# Mutating an antibody Fv against Colletotrichum ATG5

The target was an ATG5 UblA domain-containing autophagy protein from the fungus Colletotrichum, and the sequence used may cover just one domain of it.

Target sequence: MDSIPQTLWDAKVPLHITHPSHPNTPLITSLPRFSYLALLVPRCSAFFRSQVSAFHHEELLLRNLPLGLLVDLYQPSLPWRLTVSDGDSWDISDTFLNCVKEVS

The site was a largely polar surface of strands and loops, and the binder was an antibody Fv with a heavy and a light chain.

Starting sequences: VH: QVQLQESGPGLVAPSQSLSITCTVSGFSLALQSVNWVRQPPGKGLEWLGMISSTGSTSYNSALKSRLSISKDNSKSQVFLKMNSLHTDDTARYYCARQYGGAMDYWGQGTTVTVSS VL: DIVLTQSPASLSASVGETVTITCRASGNNNDYLAWYQQKQGKSPQLLVYYADDLADGVPSRFSGSGSGTQYSLKINSLQPDDFGSYYCQHSYNRIFTFGGGTKLEIK

The predicted pose of the binder on its target:
Amino acid sequence: MDSIPQTLWDAKVPLHITHPSHPNTPLITSLPRFSYLALLVPRCSAFFRSQVSAFHHEELLLRNLPLGLLVDLYQPSLPWRLTVSDGDSWDISDTFLNCVKEVS
Amino acid sequence: QVQLQESGPGLVAPSQSLSITCTVSGFSLALQSVNWVRQPPGKGLEWLGMISSTGSTSYNSALKSRLSISKDNSKSQVFLKMNSLHTDDTARYYCARQYGGAMDYWGQGTTVTVSS
Amino acid sequence: DIVLTQSPASLSASVGETVTITCRASGNNNDYLAWYQQKQGKSPQLLVYYADDLADGVPSRFSGSGSGTQYSLKINSLQPDDFGSYYCQHSYNRIFTFGGGTKLEIK
């Protein structure tokens, strides 16, 4: 029997996304567990007016894995507080964007 | 509060190497990129290179063969090394935090004079 | 490599006037263009990023505009504290380039 919290979130993971230069201006959203954070790169880039290329749990760089797997590995409090970064290699950013293009 | 502070040798002989340390506070080098910029006396700003949050580097193509940028996240320090100095490398050297394709916080800079 | 052509190289103006400084990029249309003010003996300070976004604490008499290859910085109602040097800066694919600068002097 799934717990009440897991039943509430079994389709979606709530996210609280900030840029470290403006921590008081979050992007609040959610994604299904089978989805990828890379799908948020264009939206985060537009929202933060920056070249977003990566997501962090605290300071740990998150790999491009299914969101549900990342949640199970890190077991964060919900909503999951993520930090984006910019100025990373465009090769890493292109990998995310190519993934998003192929899925869409 | 965000601060960056450069520390360098002041005077260096030609053909030697320059090493400058940028010490940062109020933000994490694991999350934000840092750029190096110099300004010769009475002249404009010249971008030297950058190091990203993940440690990737990029350099001014005209200077790339002489530059190396590295960092130590745990010490909150970014390092600039420039080899084979010329008197034309005399300048004020800055480090700056990156945001939005720009540099939103700058150190006060350190003057390096290359002279025999 | 992107080349930035900044004009004019120097400009004289009086307090209360409105001035415009221009920056032309040889290519790239990402609009990651910034403007900096540098007062004599001081570090540069960010005024505008992303072509038209004002940095925190910058007075609203400063404004950026433009897109593609043509960008401008406008300073309305010049104050005594506005005299100094101004630089545009472009970024693309982790390469950063500064314009040649504009020296704004009191007339």
């Amino acid at each position: 029997m799934d717990s009440i919290p897991q039943t509430l979130w079994d389709a979606k993971v709530p996210l609280h996304i900030t840029h470290p230069s403006h921590p008081n201006t979050p992007l609040i959203t959610s994604l299904p567990r089978f989805s990828y954070l890379a799908l948020l790169v264009p939206r985060c880039s537009a929202f933060f007016r920056s070249q977003v290329s990566a997501f962090h749990h605290e300071e740990l760089l998150l790999r491009n894995l299914p969101l549900g797997l990342l949640v199970d590995l890190y077991q964060p409090s919900l909503p999951w507080r993520l930090t984006v970064s910019d100025g990373d290699s465009w090769d890493i950013s292109d990998t995310f964007l190519n993934c998003v293009k192929e899925v869409s | 509060q965000v601060q960056l502070q450069e520390s360098g040798p002041g005077l260096v002989a030609p053909s030697q190497s320059l090493s400058i340390t940028c010490t940062v506070s109020g933000f994490s080098l694991a999350l934000q990129s840092v750029n190096w910029v110099r300004q010769p006396p009475g002249k404009g700003l010249e971008w030297l290179g950058m190091i990203s949050s993940t440690g990737s580097t990029s350099y001014n193509s005209a200077l790339k063969s002489r530059l190396s940028i590295s960092k130590d996240n745990s010490k909150s320090q970014v390092f600039l090394k420039m080899n084979s100095l010329h008197t034309d490398d005399t300048a004020r050297y800055y480090c700056a935090r990156q945001y939005g394709g720009a540099m939103d916080y700058w150190g006060q800079g350190t003057t390096v004079t290359v002279s025999s | 490599d992107i080349v930035l052509t900044q004009s004019p190289a120097s400009l004289s103006a009086s307090v209360g006037e409105t001035v415009t400084i221009t920056c032309r990029a040889s290519g790239n249309n990402n609009d990651y263009l910034a403007w900096y003010q540098q007062k004599q003996g001081k570090s540069p300070q960010l005024l505008v990023y992303y072509a038209d976004d004002l940095a925190d604490g910058v007075p609203s008499r400063f404004s950026g505009s433009g897109s593609g290859t043509q960008y401008s910085l406008k300073i309305n109602s010049l104050q005594p504290d506005d005299f100094g040097s101004y630089y545009c800066q472009h970024s693309y694919n982790r390469i950063f380039t500064f314009g040649g600068g504009t020296k704004l002097e009191i007339k």

Numbering runs sequentially along each chain rather than following an antibody convention. Binder residues are labelled heavy or light, and residues with neither label belong to the target. All structures and binding outcomes here came from computation, not measurement.

In the starting model, CDR-H1 lay against target P20, S21, H56, E59 and T83, while CDR-H3 met the loop from H19 to H22. CDR-H2 and CDR-L3 faced the acidic loop around D88, and the other light loops covered R49, S50 and Q51. Each trial was made from, and compared with, the best design so far, called the baseline.

## Trial 1: heavy D to Y at position 104, light Y to F at position 32, light Y to M at position 50

Before these mutations, heavy D104 grazed target S21, light Y32 rested on S50 and Q51, and light Y50 lay against R49. Predicted binding was greatly reduced, and the baseline stayed. The complex could not be modelled reliably, so the loss could not be traced to a particular contact or mutation.

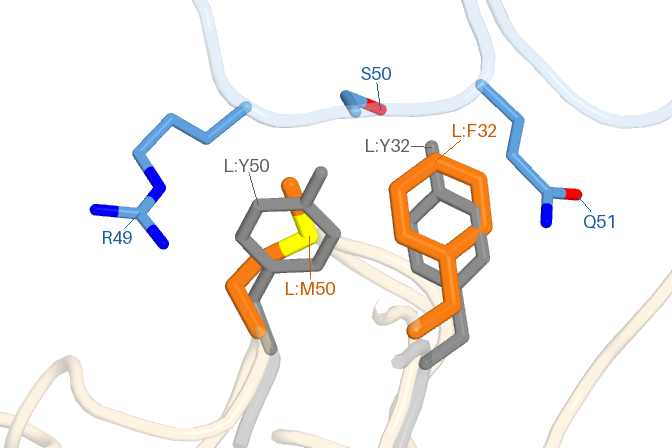
Light Y32 to F and Y50 to M near target R49, S50 and Q51, with old side chains gray, new ones orange and target residues blue. Throughout, dashed lines are the polar contacts of just the one model drawn; the discussion ignores those that don't recur across predictions.

## Trial 2: heavy S to A at position 56, light R to I at position 94

Two polar side chains became nonpolar: heavy S56, which had brushed target S89, and light R94, which had leaned on D88 and S89. Predicted binding was unchanged, and neither mutation was kept. Light I94 covered G87 through S89, and heavy A56 grazed D88. Hydrogen bonds gained elsewhere, to S50 and S89, may have offset contacts lost at D88.

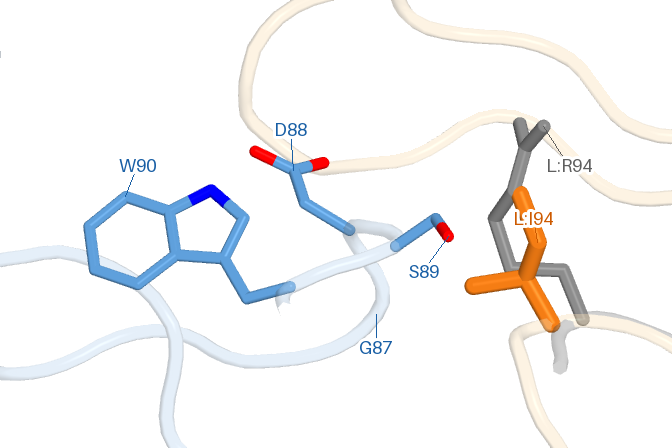
Light R94 to I beside target G87, D88, S89 and W90.

## Trial 3: heavy S to G at position 53

Glycine removed the hydroxyl of heavy S53, which had hydrogen-bonded to target D88. The design came out level in the prediction and was set aside. Heavy G53 made no lasting contact, suggesting that the bond was worth little, as often happens where water can substitute.

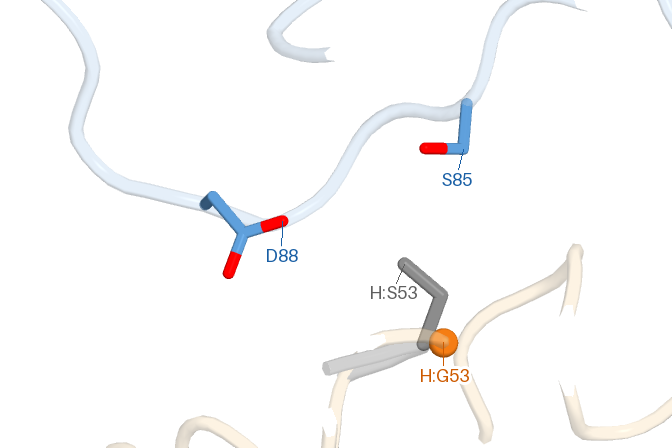
Heavy S53 to G near target S85 and D88.

## Trial 4: heavy T to G at position 54, light D to T at position 56, light N to K at position 93

Heavy T54 had touched target L61 and hydrogen-bonded to D88. Light D56 had only skimmed H22, and light N93 had no regular partner. There was neither a predicted gain nor a loss, so the baseline stood. Heavy G54, light T56 and light K93 made only glancing contacts, with D88, H22 and Q51 respectively. The threonine's interactions therefore appeared dispensable in this combination.

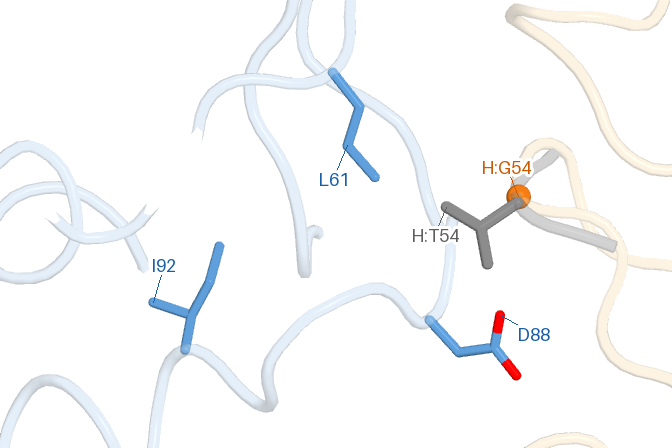
Heavy T54 to G near target L61, D88 and I92.

## Trial 5: heavy Q to F at position 32

An aromatic ring replaced the amide of heavy Q32, which had rested on target P20 and hydrogen-bonded to S21. The mutant came out behind in the prediction and was dropped. No dependable model of the complex emerged. Phenylalanine's side chain cannot supply that hydrogen bond, which this baseline may have relied on.

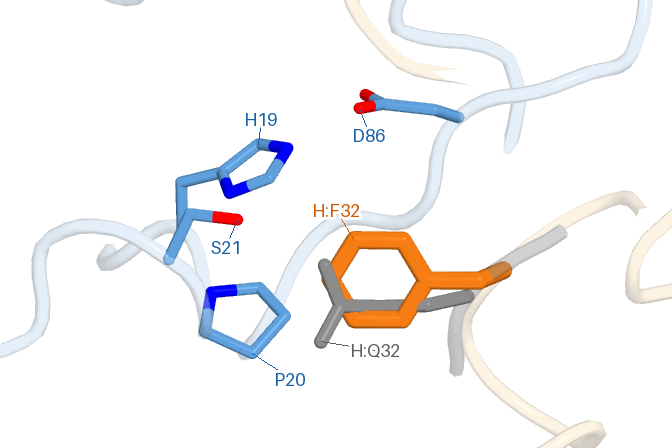
Heavy Q32 to F near target H19, P20, S21 and D86.

## Trial 6: heavy T to K at position 54, heavy S to D at position 56, light D to S at position 52

Heavy T54 had contacted target L61 and D88, heavy S56 had brushed S89, and light D52 had formed a salt bridge with R49. The result was a predicted loss, leaving the baseline in place. Heavy K54 kept the packing without the hydrogen bond, heavy D56 brought negative charge close to D88, and light S52 let go of R49. Repulsion and the missing salt bridge were both plausible causes.

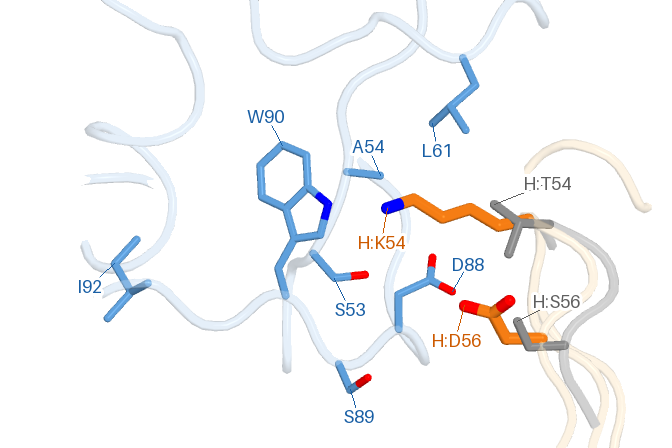
Heavy T54 to K and S56 to D near target L61, D88 and S89.

## Trial 7: heavy S to P at position 33, heavy S to R at position 53

Both serines had made hydrogen bonds, heavy S33 to the backbone of target D86 and heavy S53 to D88. The pair fell far behind in the prediction and was discarded. With no trustworthy structure, the cause remained open: proline restricts the backbone, and arginine may have been too bulky.

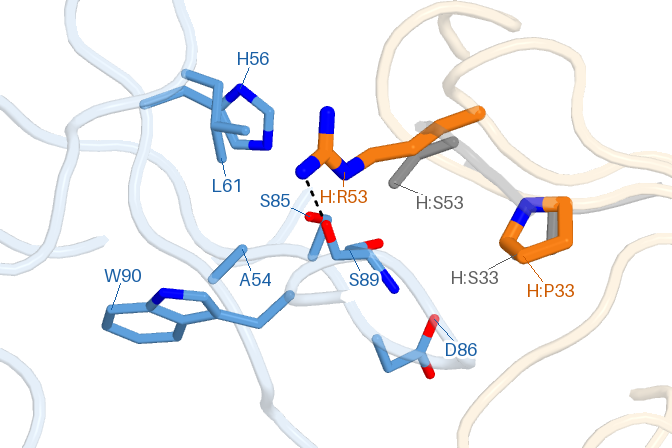
Heavy S33 to P and S53 to R near target H56, L61, S85 and D86.

## Trial 8: heavy L to I at position 31

Heavy L31, nestled against target H56, E59 and T83, was exchanged for its isomer. Predicted binding was reduced, and leucine stayed. Heavy I31 retained H56 and E59 but traded T83 for P20. Branching closer to the backbone probably suited this strand surface less well, despite similar size and hydrophobicity.

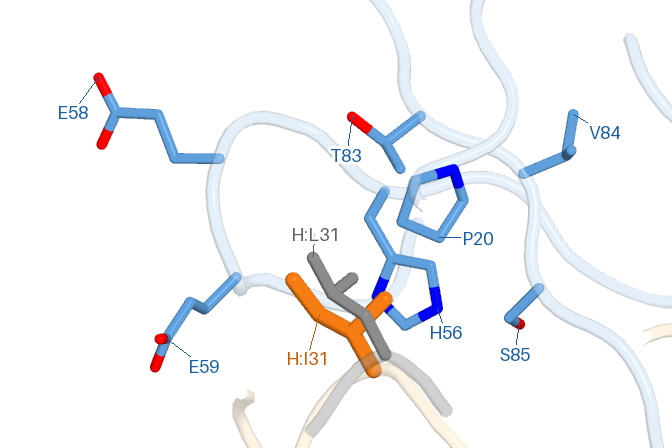
Heavy L31 to I among target P20, H56, E59 and T83.

## Trial 9: heavy Q to R at position 98, heavy Y to I at position 99

Heavy Q98 had just reached target D86 and G87. Heavy Y99 had lain across H19, S21 and H22, hydrogen-bonding to H22 and the F48 backbone. Together the mutations gave a predicted loss and were not kept. Heavy R98 formed a salt bridge with D86, while heavy I99 only packed against S21 and H22. Placing a nonpolar side chain against this polar loop may have outweighed the new charge pair.

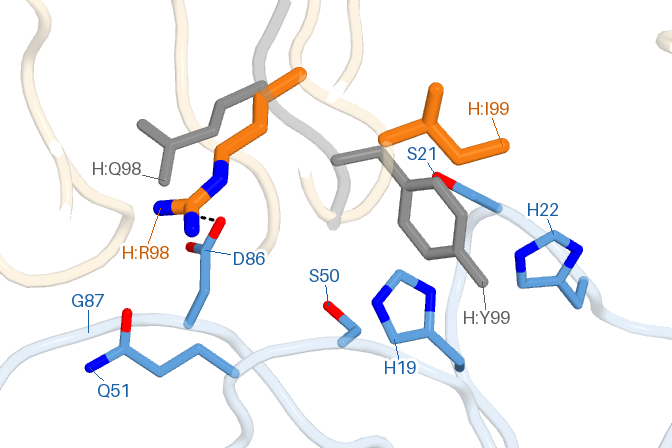
Heavy Q98 to R and Y99 to I near target H19, S21, H22 and D86.

## Trial 10: heavy S to A at position 52, heavy Y to N at position 99, light D to E at position 53

Heavy S52 had sat against target D88, heavy Y99 had covered the loop around S21, and light D53 had paired with the charge of R49. A large predicted loss followed, and the baseline held. The binder's placement was too uncertain for contacts to explain why.

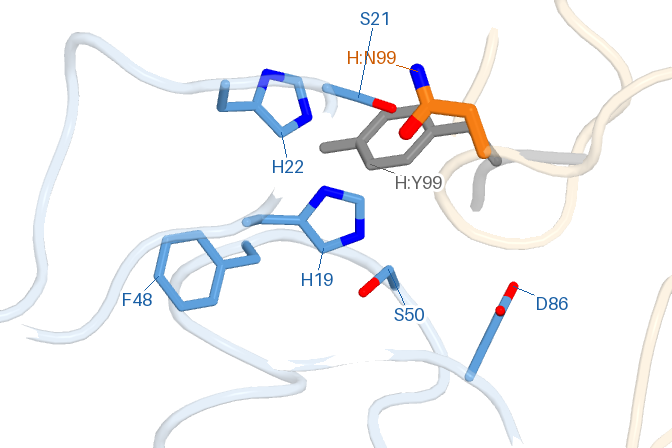
Heavy Y99 to N near target H19, S21, H22 and F48.

## Trial 11: heavy T to H at position 54

Histidine replaced heavy T54, which had touched target L61 and hydrogen-bonded to D88. Predicted binding was essentially unchanged, so threonine remained. Heavy H54 reproduced both interactions, while a neighbouring bond to D88 shifted from heavy S53 to heavy S56. As with glycine earlier, the position seemed tolerant of a change in size.

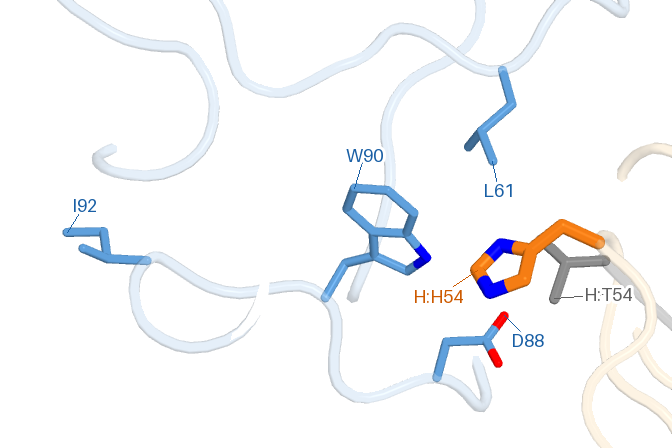
Heavy T54 to H beside target L61, D88, W90 and I92.

## Trial 12: heavy S to N at position 33, heavy R to L at position 97, light N to V at position 93

Heavy S33 had hydrogen-bonded to the backbone of target D86 and heavy R97 to S21, while light N93 had been unengaged. This design came out behind in the prediction and was dropped. Heavy N33 preserved the backbone bond and light V93 grazed Q51, but heavy L97 lost S21. That missing bond may have contributed, along with packing lost elsewhere from G87 to S89.

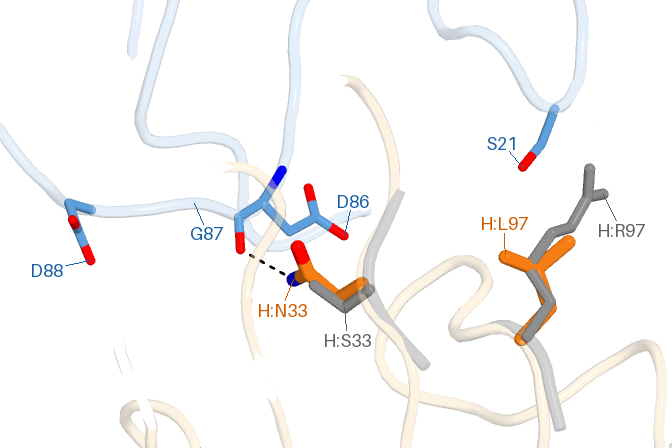
Heavy S33 to N and R97 to L near target S21, D86, G87 and D88.

## Trial 13: heavy Y to S at position 99

Serine replaced heavy Y99, which had spanned target H19, S21 and H22 and hydrogen-bonded to H22 and the F48 backbone. Predicted binding was improved, and this design became the baseline.

Heavy S99 simply hydrogen-bonded to S21. Elsewhere, heavy S33 switched from the backbone of D86 to its side chain, and heavy T54 and heavy S56 gained bonds to D88, although some packing there was lost. A short hydroxyl side chain may have let the binder settle differently while still satisfying S21. Shrinking the residue was no guarantee, since isoleucine and asparagine had accompanied predicted losses, albeit with other mutations.

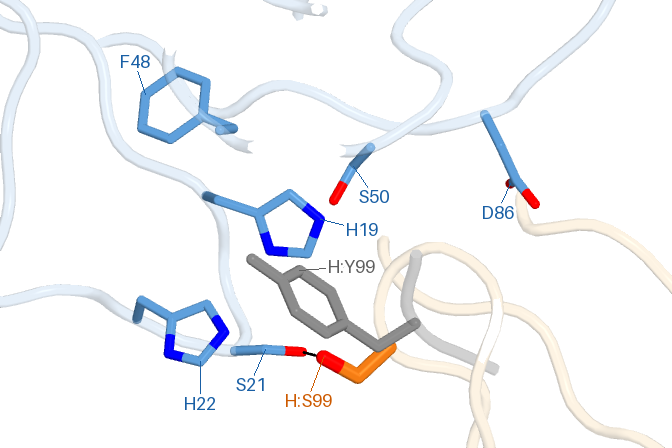
Heavy Y99 to S near target H19, S21, H22 and F48.

## Trial 14: heavy Q to R at position 98, light Y to F at position 32, light R to N at position 94

In the new baseline, heavy Q98 hydrogen-bonded to target D86. Light Y32 rested on S50 and Q51 and bonded to the Q51 backbone, while light R94 bonded to the D86 backbone and formed a salt bridge with D88. The combination came out ahead in the prediction, and all three mutations were carried forward.

Heavy R98 lay along D86 and hydrogen-bonded to Q51, light F32 extended its packing to R49, and light N94 touched D88 and bonded to the G87 backbone. The backbone of heavy G100 also engaged D86. No single mutation could be credited. Heavy R98 and light F32 had each appeared in predicted losses, so the surrounding residues probably mattered.

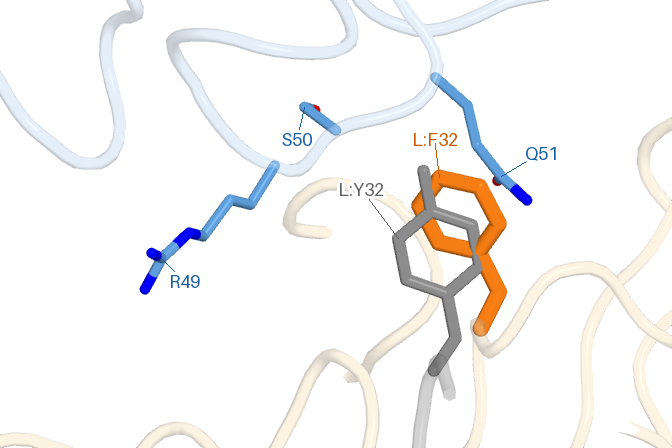
Light Y32 to F beside target R49, S50 and Q51.

## Trial 15: heavy S to G at position 33, heavy S to A at position 53

Both mutations removed hydroxyls. By now heavy S33 only skimmed target D86, and heavy S53 hydrogen-bonded to S85. The pair brought a predicted gain and joined the baseline.

Heavy G33 made no persistent contact, and heavy A53 hardly reached S85. Elsewhere, heavy L31 added P20, heavy S56 bonded to D91, and the light S91 backbone bonded to Q51, while bonds to G87 and D88 disappeared. The benefit was probably indirect, with smaller residues leaving their neighbours room to fit.

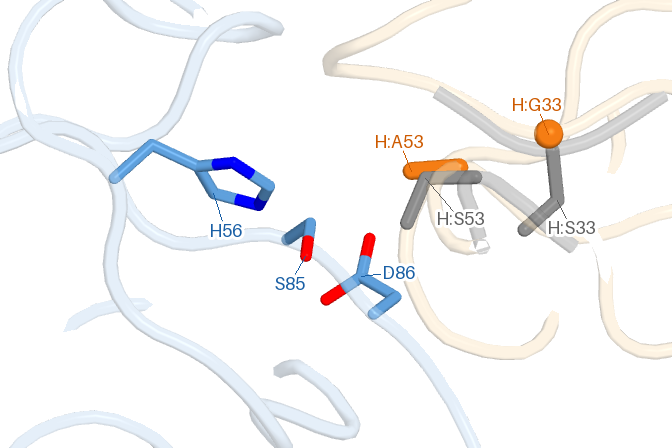
Heavy S33 to G and S53 to A near target H56, S85 and D86.

## Trial 16: light N to Y at position 94

Tyrosine replaced light N94, which now fitted against target G87 and D88 and hydrogen-bonded to the D88 backbone. Predicted binding was reduced, so asparagine stayed. Light Y94 kept only the packing against D88, and the recently gained contacts with P20 and Q51 vanished. The rigid ring probably followed this loop less well than the compact amide.

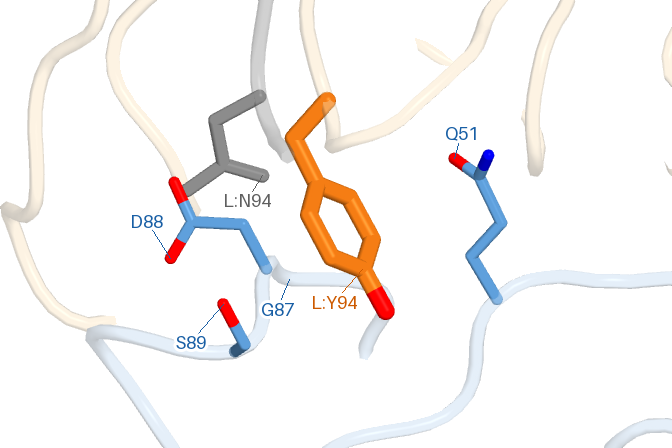
Light N94 to Y near target Q51, G87, D88 and S89.

## Trial 17: heavy Q to F at position 32

Heavy Q32 still rested on target P20 and hydrogen-bonded to S21 when phenylalanine was tried again. The prediction showed no appreciable change, and glutamine was retained. Heavy F32 lay against both residues without the bond. The same mutation had caused a predicted loss in trial 5, so the remodelled interface may have depended less on that bond, perhaps because heavy S99 also held S21.

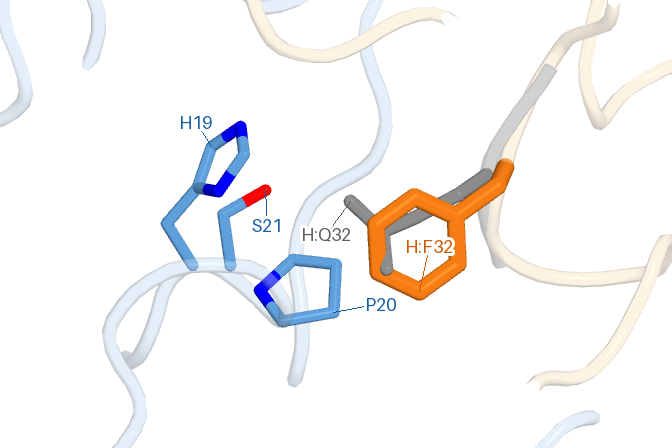
Heavy Q32 to F beside target H19, P20 and S21.

## Trial 18: heavy S to Y at position 99, light L to F at position 33, light N to R at position 94

Heavy S99 had hydrogen-bonded to target S21, light L33 had no stable target contact, and light N94 had held G87 and D88. The design came out far behind in the prediction and was rejected.

Heavy Y99 again covered H19, S21 and H22, light R94 formed a salt bridge with D88 and bonds to the nearby backbone, and light F33 stayed unengaged. However, heavy R98 and heavy G100 lost contacts with D86, and heavy S56 lost D91. The larger residues may have won local contacts at the expense of the overall fit, though their effects were not separated.

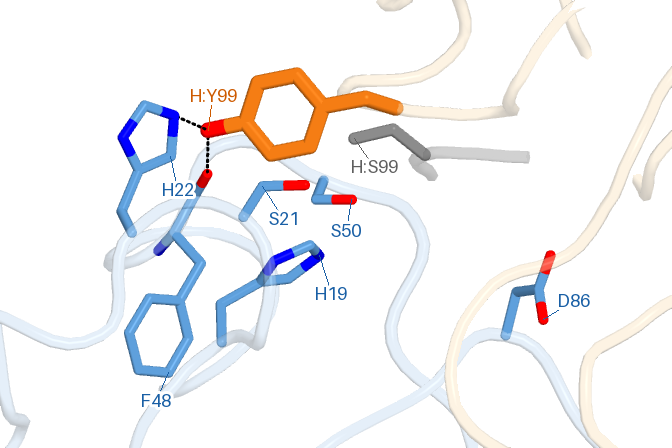
Heavy S99 to Y near target H19, S21, H22 and F48.

## The resulting design

The best design came from trial 15. It stood far ahead of the start in the prediction, with a confidently modelled interface. Its heavy chain carried S to G at position 33, S to A at position 53, Q to R at position 98 and Y to S at position 99. Its light chain carried Y to F at position 32 and R to N at position 94.

Final sequences: VH: QVQLQESGPGLVAPSQSLSITCTVSGFSLALQGVNWVRQPPGKGLEWLGMISATGSTSYNSALKSRLSISKDNSKSQVFLKMNSLHTDDTARYYCARRSGGAMDYWGQGTTVTVSS VL: DIVLTQSPASLSASVGETVTITCRASGNNNDFLAWYQQKQGKSPQLLVYYADDLADGVPSRFSGSGSGTQYSLKINSLQPDDFGSYYCQHSYNNIFTFGGGTKLEIK

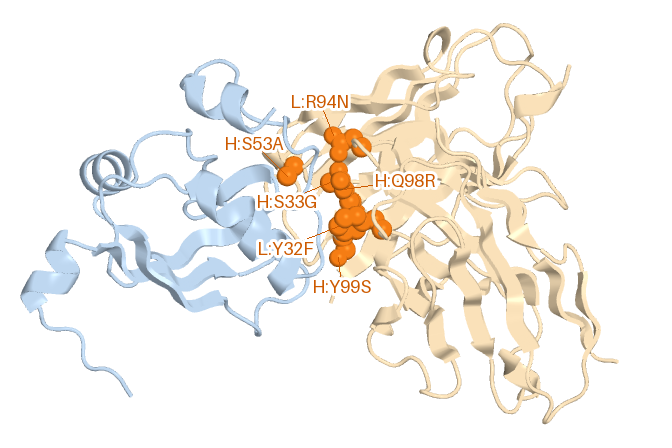
The whole final complex, with the target pale blue, the binder pale orange and side chains that differ from the start as orange spheres.

## What this target wants from a binder

Single mutations gave the clearest lessons. The predictions favored leucine over isoleucine at heavy 31 against target H56, E59 and T83, serine over tyrosine at heavy 99 beside S21, and asparagine over tyrosine at light 94 along G87 and D88.

As groups, they also favored very small residues at heavy 33 and 53, and heavy R98 with light F32 and light N94 around Q51 and the acidic loop. The modelled interface retained light Y50 and the acidic light D52 and light D53 around R49, with hydrogen bonds from heavy S28 to E59, heavy Q32 to S21 and heavy S56 to D91. Heavy 54 was comparatively permissive.

The predictions argued against tyrosine at heavy 99 or light 94. More tentatively, because the mutations came in combinations, they disfavored an acid at heavy 56 near D88, removing an acid beside R49, and proline at heavy 33 with arginine at heavy 53. Overall, they favored compact side chains at several loop contacts, even where a larger residue touched more of the target.